Changing a nanobody against a bacterial oxidoreductase

The target was a bacterial pyridine nucleotide-disulphide oxidoreductase dimerisation domain-containing protein, possibly just one domain of it.

Target sequence: MAYTGLNEVEARRAGFHPVSGFVTVQSRATAYPGASPIHIRLVADRPTGRLLGAQMVGKEGAVGRTNVVAACLHRPTPLEELALMDLCYAPPFSPSWDPLHIAAQECLKKF

Starting nanobody, numbered sequentially like the target: EVQLVESGGGVVQPGGSLRLSCVASRIPVSDHNMAWYRQTPGNQRDWLATIFSSGRLSYADSVKGRFTVSRDNAKNTVYLQMNSLRPEDTALYYCRDFSYDYWGQGTLVTVSS

Predicted complex (target, then binder):
């Protein structure tokens, strides 16, 4: 398991109004060998739309994607920016829609 | 310098409606995330609603379904339409710009019989 920033409980205690998006998706396109499930939770602040944290579990790609979120947390980063962020695309290692993009879109639906 | 001026507050009976306005200067409200807060004496300001620059809306659970945030870009104004008002909605209401962390001076809403 990899994590960065705040979970919902920690965010609420820090005075934020958290919302979470949770997805289970494949780490790469299913047509490629080595695809496995990755579970992603993103936490954002409802008033500001800012990303607050992430928790991820998976056999591959969880730590790398958690580091993308950790880099975003060095400054206030809107969840909408993560949903559209131009991330590295290499088909053997990522689907055309990154799991982080899907997770951000699911979290945005909860606002 | 940026200024946010709230107006539209007043005295209203329970069940009534009011529309608050927040006129912004020197920032285009269409490019900023704008929010409404309220404050009762002795308490922290409570977040009520945000209209994001994208047009996405977000509401606190306490006001969802009763309050609507909107904007008029031509008038550079953000609105808070408040329906089905209750005595606990009595507060000083503030407009906020998150991009530069500016606040208005507030407009008072009193809900009483």
């Amino acid at each position: 398991m990899a994590y960065t920033g705040l979970n919902e409980v920690e965010a609420r205690r820090a005075g934020f109004h958290p919302v979470s998006g949770f997805v289970t998706v494949q780490s790469r396109a299913t047509a490629y060998p080595g695809a496995s499930p990755i579970h992603i939770r993103l936490v954002a602040d409802r008033p500001t739309g800012r990303l607050l944290g992430a928790q991820m579990v998976g056999k591959e790609g969880a730590v790398g994607r958690t580091n993308v979120v950790a880099a975003c947390l060095h400054r206030p980063t809107p969840l909408e920016e993560l949903a559209l962020m131009d991330l590295c695309y290499a088909p053997p290692f990522s689907p055309s829609w990154d799991p982080l993009h899907i997770a951000a879109q699911e979290c945005l639906k909860k606002f | 310098e940026v200024q946010l001026v709230e107006s539209g507050g007043g005295v209203v009976q329970p069940g009534g409606s009011l529309r608050l306005s927040c006129v912004a200067s020197r920032i285009p409200v269409s490019d900023h995330n704008m929010a409404w807060y309220r404050q009762t004496p002795g308490n922290q300001r409570d977040w009520l609603a945000t209209i994001f620059s994208s047009g996405r809306l977000s509401y606190a659970d306490s006001v969802k379904g009763r309050f609507t945030v909107s904007r008029d870009n031509a008038k550079n104004t953000v609105y808070l339409q408040m329906n089905s008002l209750r005595p606990e909605d009595t507060a000083l209401y503030y407009c906020r710009d998150f991009s530069y962390d500016y606040w208005g001076q507030g407009t008072l809403v009193t809900v009483s019989s």

All structures and outcomes here were computed, so each change in binding is a prediction rather than a measurement.

The first round tried P28L+S30R in the binder's CDR1, and the calculation strongly disfavored it. Neither original residue had steady contact with the target, yet the variant could not be placed with confidence. Lost contacts did not explain this. Proline restricts the backbone, so its removal may have altered the loop's shape, though the new arginine could also have been responsible.

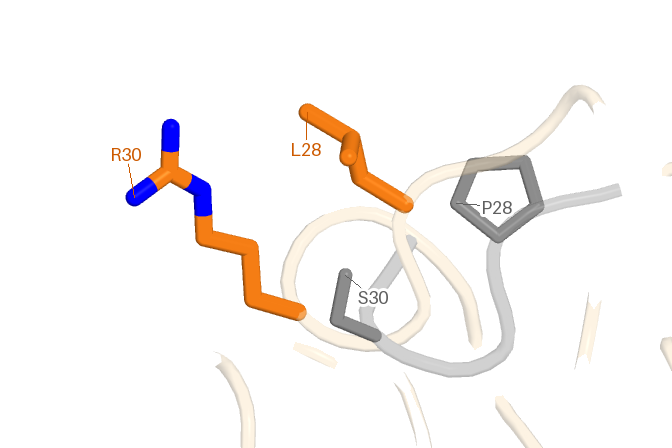
P28L+S30R, with no target residue near enough to draw; close-ups show old side chains in gray, new ones in orange and target residues in blue. Only one of the repeated predictions is pictured each time, with dashes for its possible hydrogen bonds; some don't hold up in repeat predictions, and the text doesn't count them.

N33S+S99P, in CDR1 and CDR3, was strongly favored and became the incumbent. Binder N33 had only grazed target T48, whereas the shorter serine hydrogen-bonded to its backbone. P99 merely brushed target P76, but its neighbor F98 gained packing against target R50, P76 and T77. Proline may have held CDR3 in a shape that presented this aromatic ring well, although the two changes were not separated. The gain came despite binder W47 losing target H17, and binder S58 and D61 losing their hydrogen bond and salt bridge to target R46.

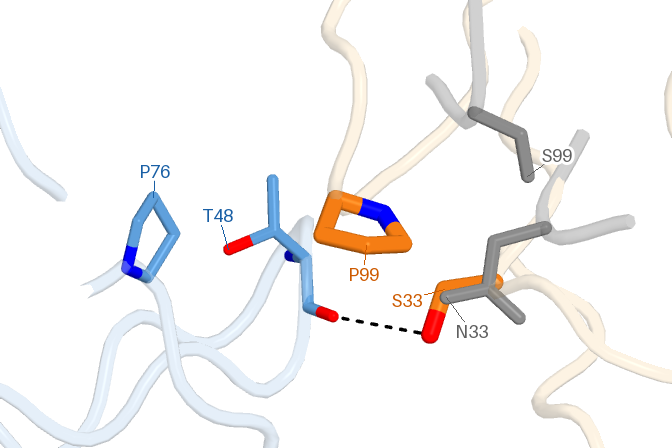
N33S+S99P with target T48 and P76.

Next came S53F+S54N in CDR2, which the calculation disfavored heavily against the new incumbent. Binder S53 had lain at the edge of contact with target E80, and S54 had hydrogen-bonded to it. No reliable pose emerged for the variant. A rigid phenyl ring may have fitted poorly here, or asparagine may have disturbed the loop beside the glutamate.

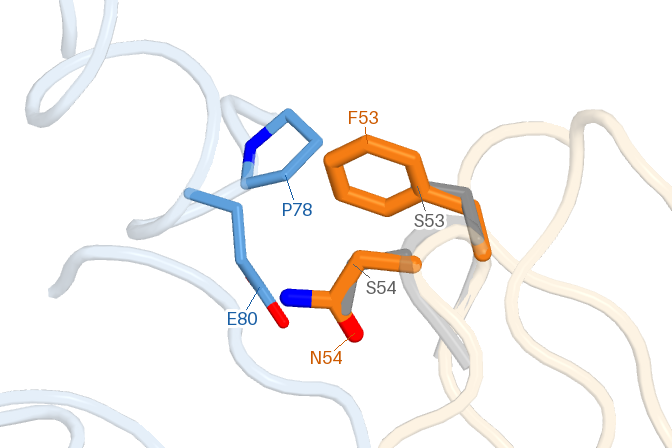
S53F+S54N near target P78 and E80.

T50I+S54N, also in CDR2, was strongly disfavored. Binder T50 had hydrogen-bonded to the backbone of target P47, and isoleucine, though branched like threonine, lacks the hydroxyl for such a bond. Again the complex could not be modelled confidently. S54N was common to this round and the previous one, which made it a suspect without clearing either partner.

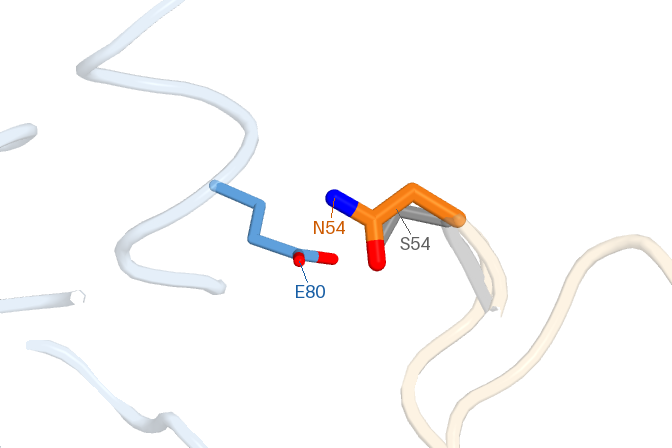
S54N beside target E80, with the variant laid onto the earlier design's pose.

D31N+P99N followed, and the calculation disfavored it, though less severely. Binder position 31 in CDR1 had no steady contact before or after. N99 lost the light touch on target P76, F98 came away from target R50 and P76, and S33 lost its bond to target T48. Binder S58 and D61 regained their links to target R46, and F52 picked up target P47. This partial reversal of the second round suggested that proline helped organize the interface beyond its own small contact.

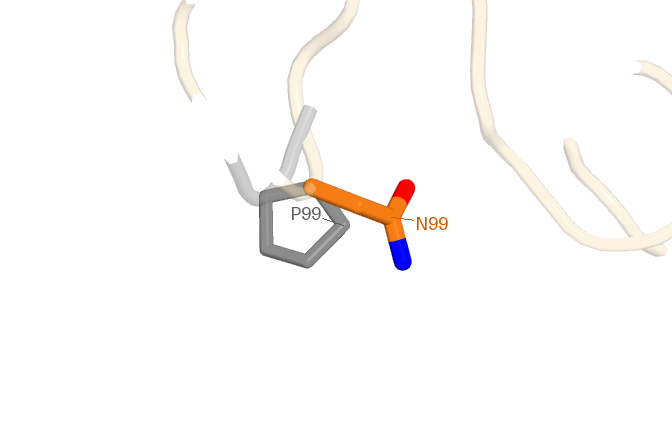
P99N, with the old binder laid onto the new pose and no target residue close enough to draw.

F98S+P99V in CDR3 was disfavored by a wide margin. The ring of binder F98 had lain against target T48, R50, P76, T77 and P78, while serine reached only T48. Valine still brushed target P76, but binder S33 lost its hydrogen bond. A new salt bridge from binder D101 to target R50 did not compensate, probably because one charge pair was a poor exchange for broad packing.

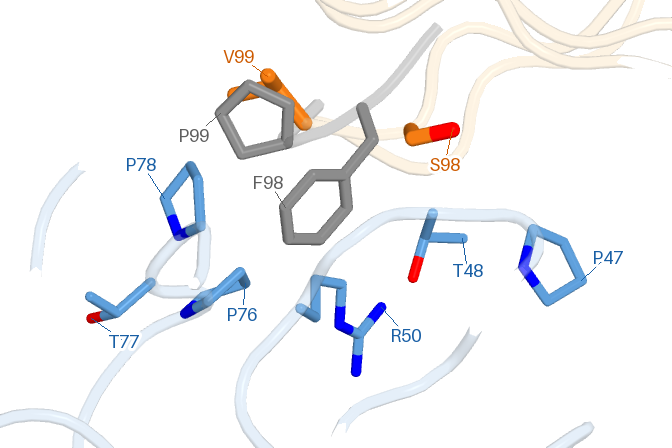
F98S+P99V with target P47, T48, R50, P76, T77 and P78.

With S33Y+F98K, the calculation came out strongly against the variant. A bulky tyrosine replaced the small serine bonded to target T48, and a flexible, positive lysine replaced the ring beside target R50. Crowding and charge repulsion were both plausible, but without a dependable pose neither could be confirmed.

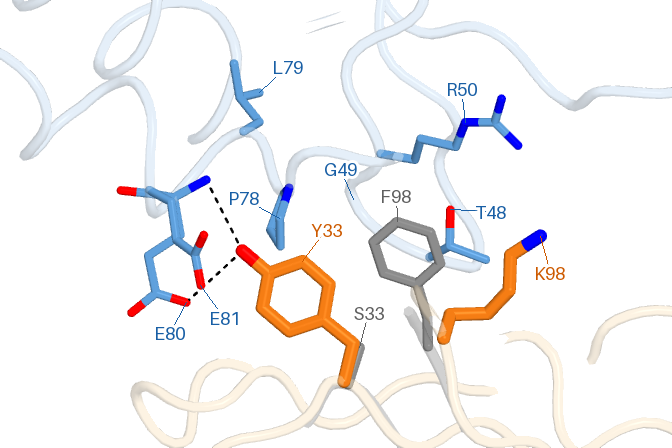
S33Y+F98K near target T48, G49, R50 and P78 through E81.

T50P+S58A in CDR2 was heavily disfavored. Both changes removed a hydroxyl: binder T50 had bonded to the backbone of target P47, while S58 had only skimmed target R46 and F111. Proline also lacks a backbone NH and can distort a strand, making it the likelier culprit, though the model offered no trustworthy pose to inspect.

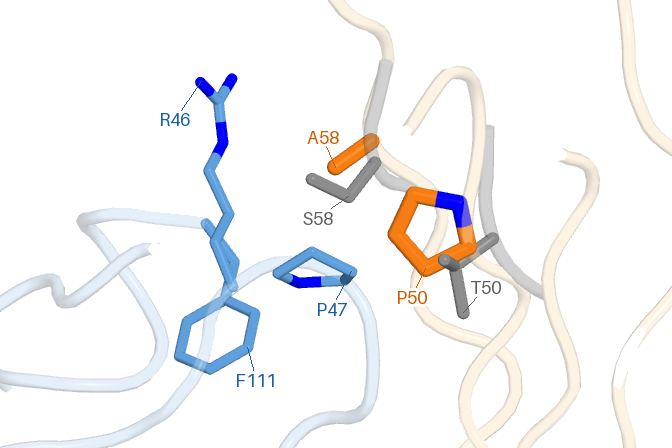
T50P+S58A near target R46, P47 and F111, with the variant laid onto the earlier design's pose.

Next came F52Y+S53M in CDR2, which the calculation favored, and this design became the incumbent, keeping S33 and P99. Binder Y52 preserved the ring's packing on target T48, G49 and F111, gave up packing on E80, and added a hydrogen bond to the backbone of R46. Where binder S53 had hardly reached the target, M53 packed on P78 and bonded through its backbone to E80. Nearby, binder S54 added a backbone bond to target E80, R56 packed on F111 and S58 bonded to R46. Tyrosine's hydroxyl and methionine's flexible, nonpolar chain both appeared to suit their surroundings, so the credit belonged to the pair.

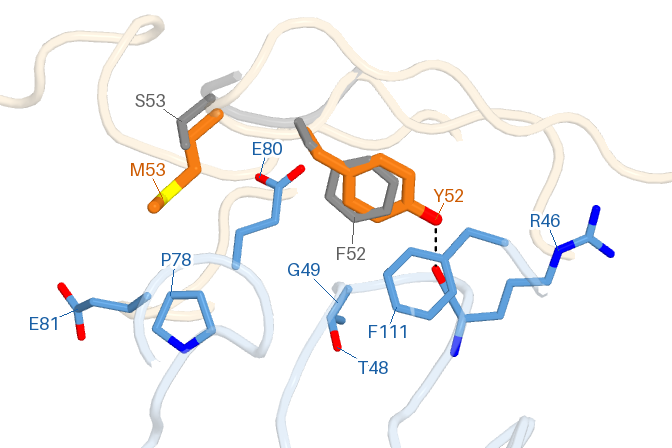
F52Y+S53M with target R46, T48, G49, P78, E80, E81 and F111.

S54K+F98W was neither favored nor disfavored, and the incumbent stayed. Binder W98 covered the same target patch as phenylalanine, and S33 gained packing on target T48. K54 exchanged serine's hydrogen bonds to target E80 for packing on E80 and L84, without forming a salt bridge, while binder M53 lost its backbone bond to E80. Both changes may have been harmless, or a gain may have cancelled a loss. Either way, serine at 54 was not indispensable.

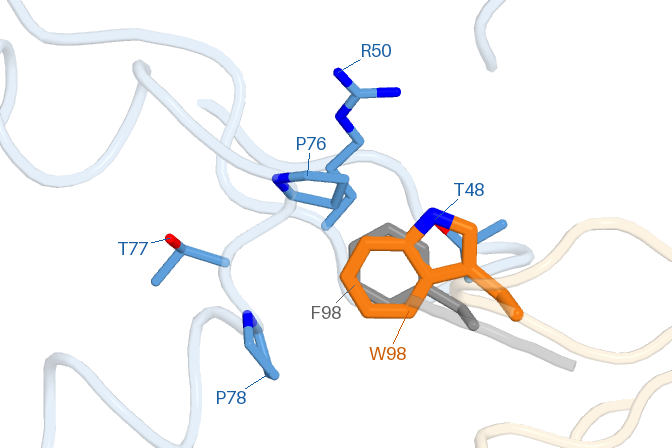
F98W against target T48, R50, P76, T77 and P78.

R96E+D101Q, in CDR3, was disfavored by the calculation. Binder position 96 only grazed target T48, and position 101 only grazed target R50, both before and after, so the contacts gave no explanation. Reversing one charge and removing another might have affected the loop itself or weakened a longer-range attraction to R50.

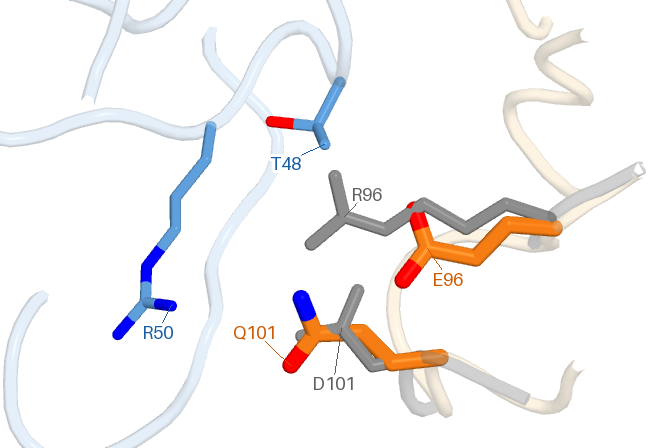
R96E+D101Q near target T48 and R50.

When Y52Q+Y59W was tried in CDR2, the calculation went against it. Binder W59 kept the hydrogen bond to target R46, as expected for a bond made by the backbone. Q52, however, lost tyrosine's bond to R46 and its packing on target T48, G49 and F111, resting on E80 instead. Binder R56 lost target F111, and S58 lost its bond to R46. The missing ring at 52 seemed the more likely cause.

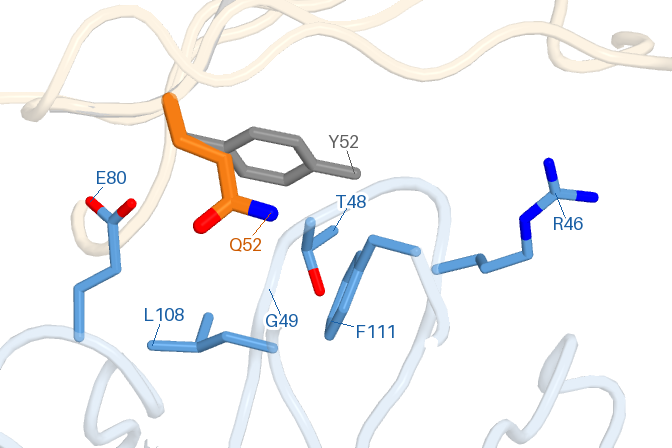
Y52Q among target R46, T48, G49, E80, L108 and F111.

Y52F+P99E was strongly disfavored. Binder F52 kept the aromatic packing and added target P47, but had no hydroxyl for the backbone of R46. E99 made no steady contact. Binder S33 lost its bond to target T48, and M53 lost its hold on P78 and E80. New contacts from binder W47 to target H17, and from S58 to the R46 backbone and F111, did not make up for this. Since F52 had served in an earlier incumbent, losing the proline probably contributed to so large a drop.

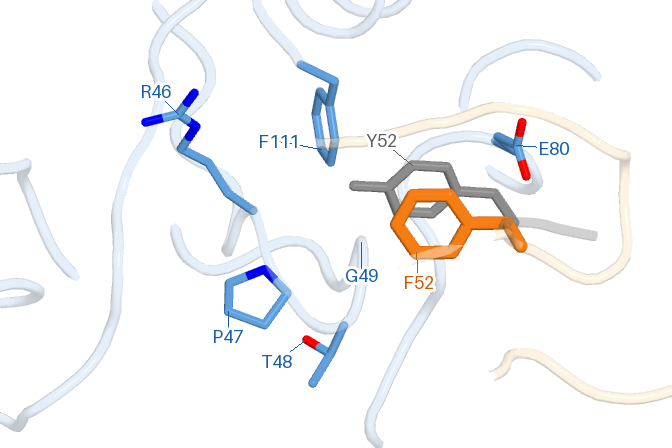
Y52F with target R46 through G49, E80 and F111.

T50L+Y59Q returned to CDR2 and was disfavored by a large margin. Binder T50 had packed on target P47 and bonded to its backbone, while Y59 had reached target R46 through its own backbone, a bond that glutamine could in principle keep. The variant's placement was too uncertain to check this. Leucine, like isoleucine and proline before it, had no hydroxyl, and the matching outcomes suggested that position 50 needed threonine's small, polar side chain.

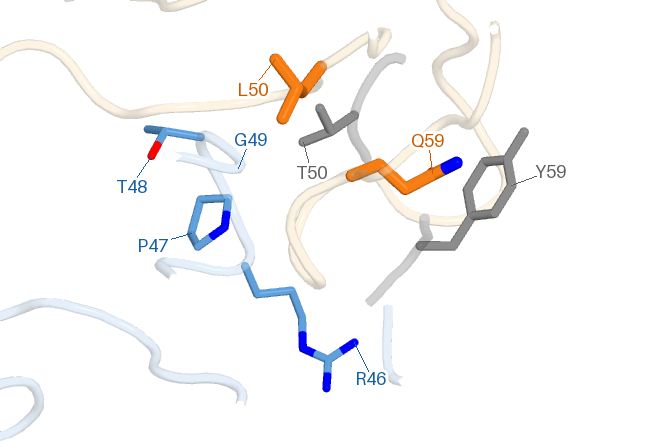
T50L+Y59Q near target R46, P47, T48 and G49.

Y52F+P99K put a positive charge at 99, and the calculation heavily disfavored it. The pose shifted, and K99 found no steady partner. Binder F52 again packed without its hydrogen bond, and S33 and M53 lost the same interactions as with Y52F+P99E. Binder S58 gained contacts with target R46 and F111, and D61 recovered its salt bridge to R46. Similar outcomes with either charge pointed toward the loss of proline, of the tyrosine hydroxyl, or of both.

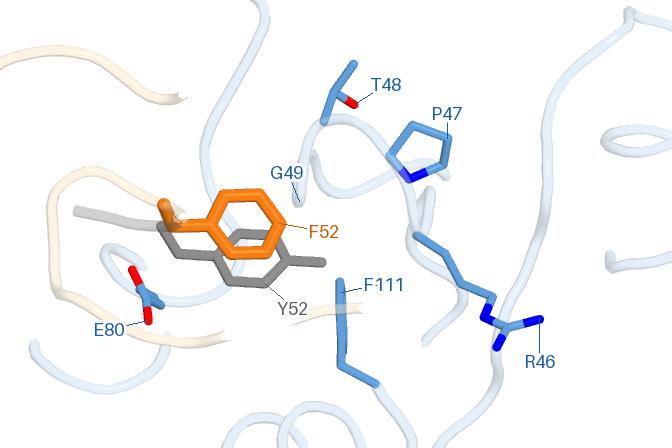
Y52F among target R46, P47, T48, G49, E80 and F111.

Y52N+P99D was strongly disfavored by the calculation. Asparagine removed the binder ring that had lain on target T48, G49 and F111, and aspartate replaced the proline near target P76. The variant had no credible pose, so its contacts could not be read, but the outcome agreed with the earlier replacements at both positions.

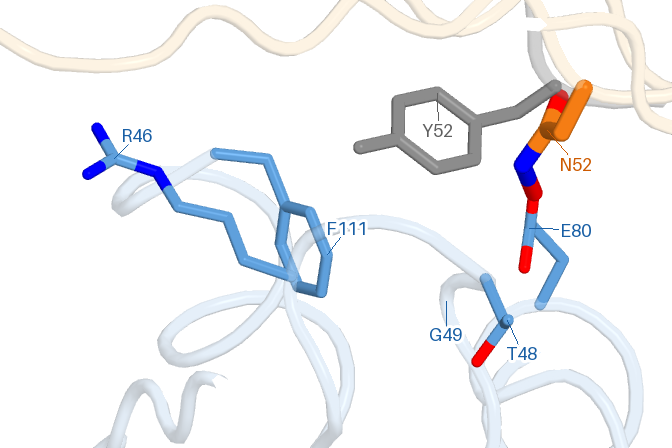
Y52N near target R46, T48, G49, E80 and F111.

The best design overall was the incumbent from the ninth round, carrying N33S+F52Y+S53M+S99P. The calculation strongly favored it over the start, and its predicted interface was moderately confident.

Final sequence: EVQLVESGGGVVQPGGSLRLSCVASRIPVSDHSMAWYRQTPGNQRDWLATIYMSGRLSYADSVKGRFTVSRDNAKNTVYLQMNSLRPEDTALYYCRDFPYDYWGQGTLVTVSS

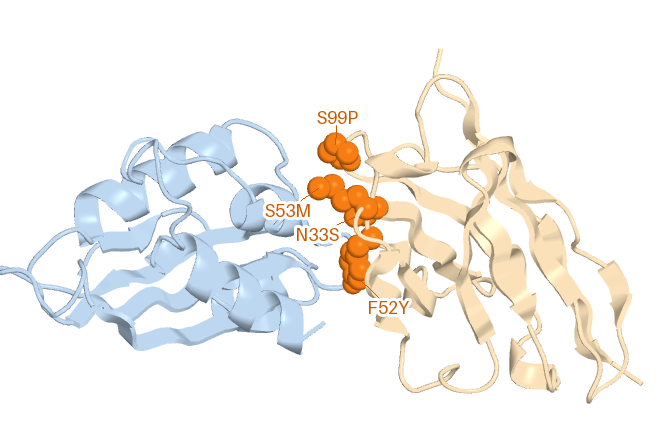
The whole final complex, with the target in pale blue, the binder in pale orange and side chains that differ from the start as orange spheres.

Against this target, the predictions favored a binder that hydrogen-bonded to the exposed backbone of the R46 to T48 loop and packed aromatic rings beside it. Small hydroxyl side chains suited binder positions 33 and 50, and tyrosine at 52 supplied both a hydrogen bond and packing toward target F111. Binder W47, S58 and the backbone of Y59 completed the contact around target R46. Target E80 was met by the backbone of M53, by S54 and by a salt bridge from R56, while methionine's side chain covered target P78. The patch spanning target R50 and P76 to P78 called for an aromatic at binder 98, phenylalanine or possibly tryptophan, with proline at 99.

The predictions argued against replacing T50 or P99, removing the ring at 52 or 98, and introducing asparagine at 54. Regaining the D61 salt bridge did not rescue a design, and changes with little direct contact, in CDR1 or at 96 and 101, could still be costly. Because every change was tried with a partner, these preferences were inferences, firmest where several rounds agreed.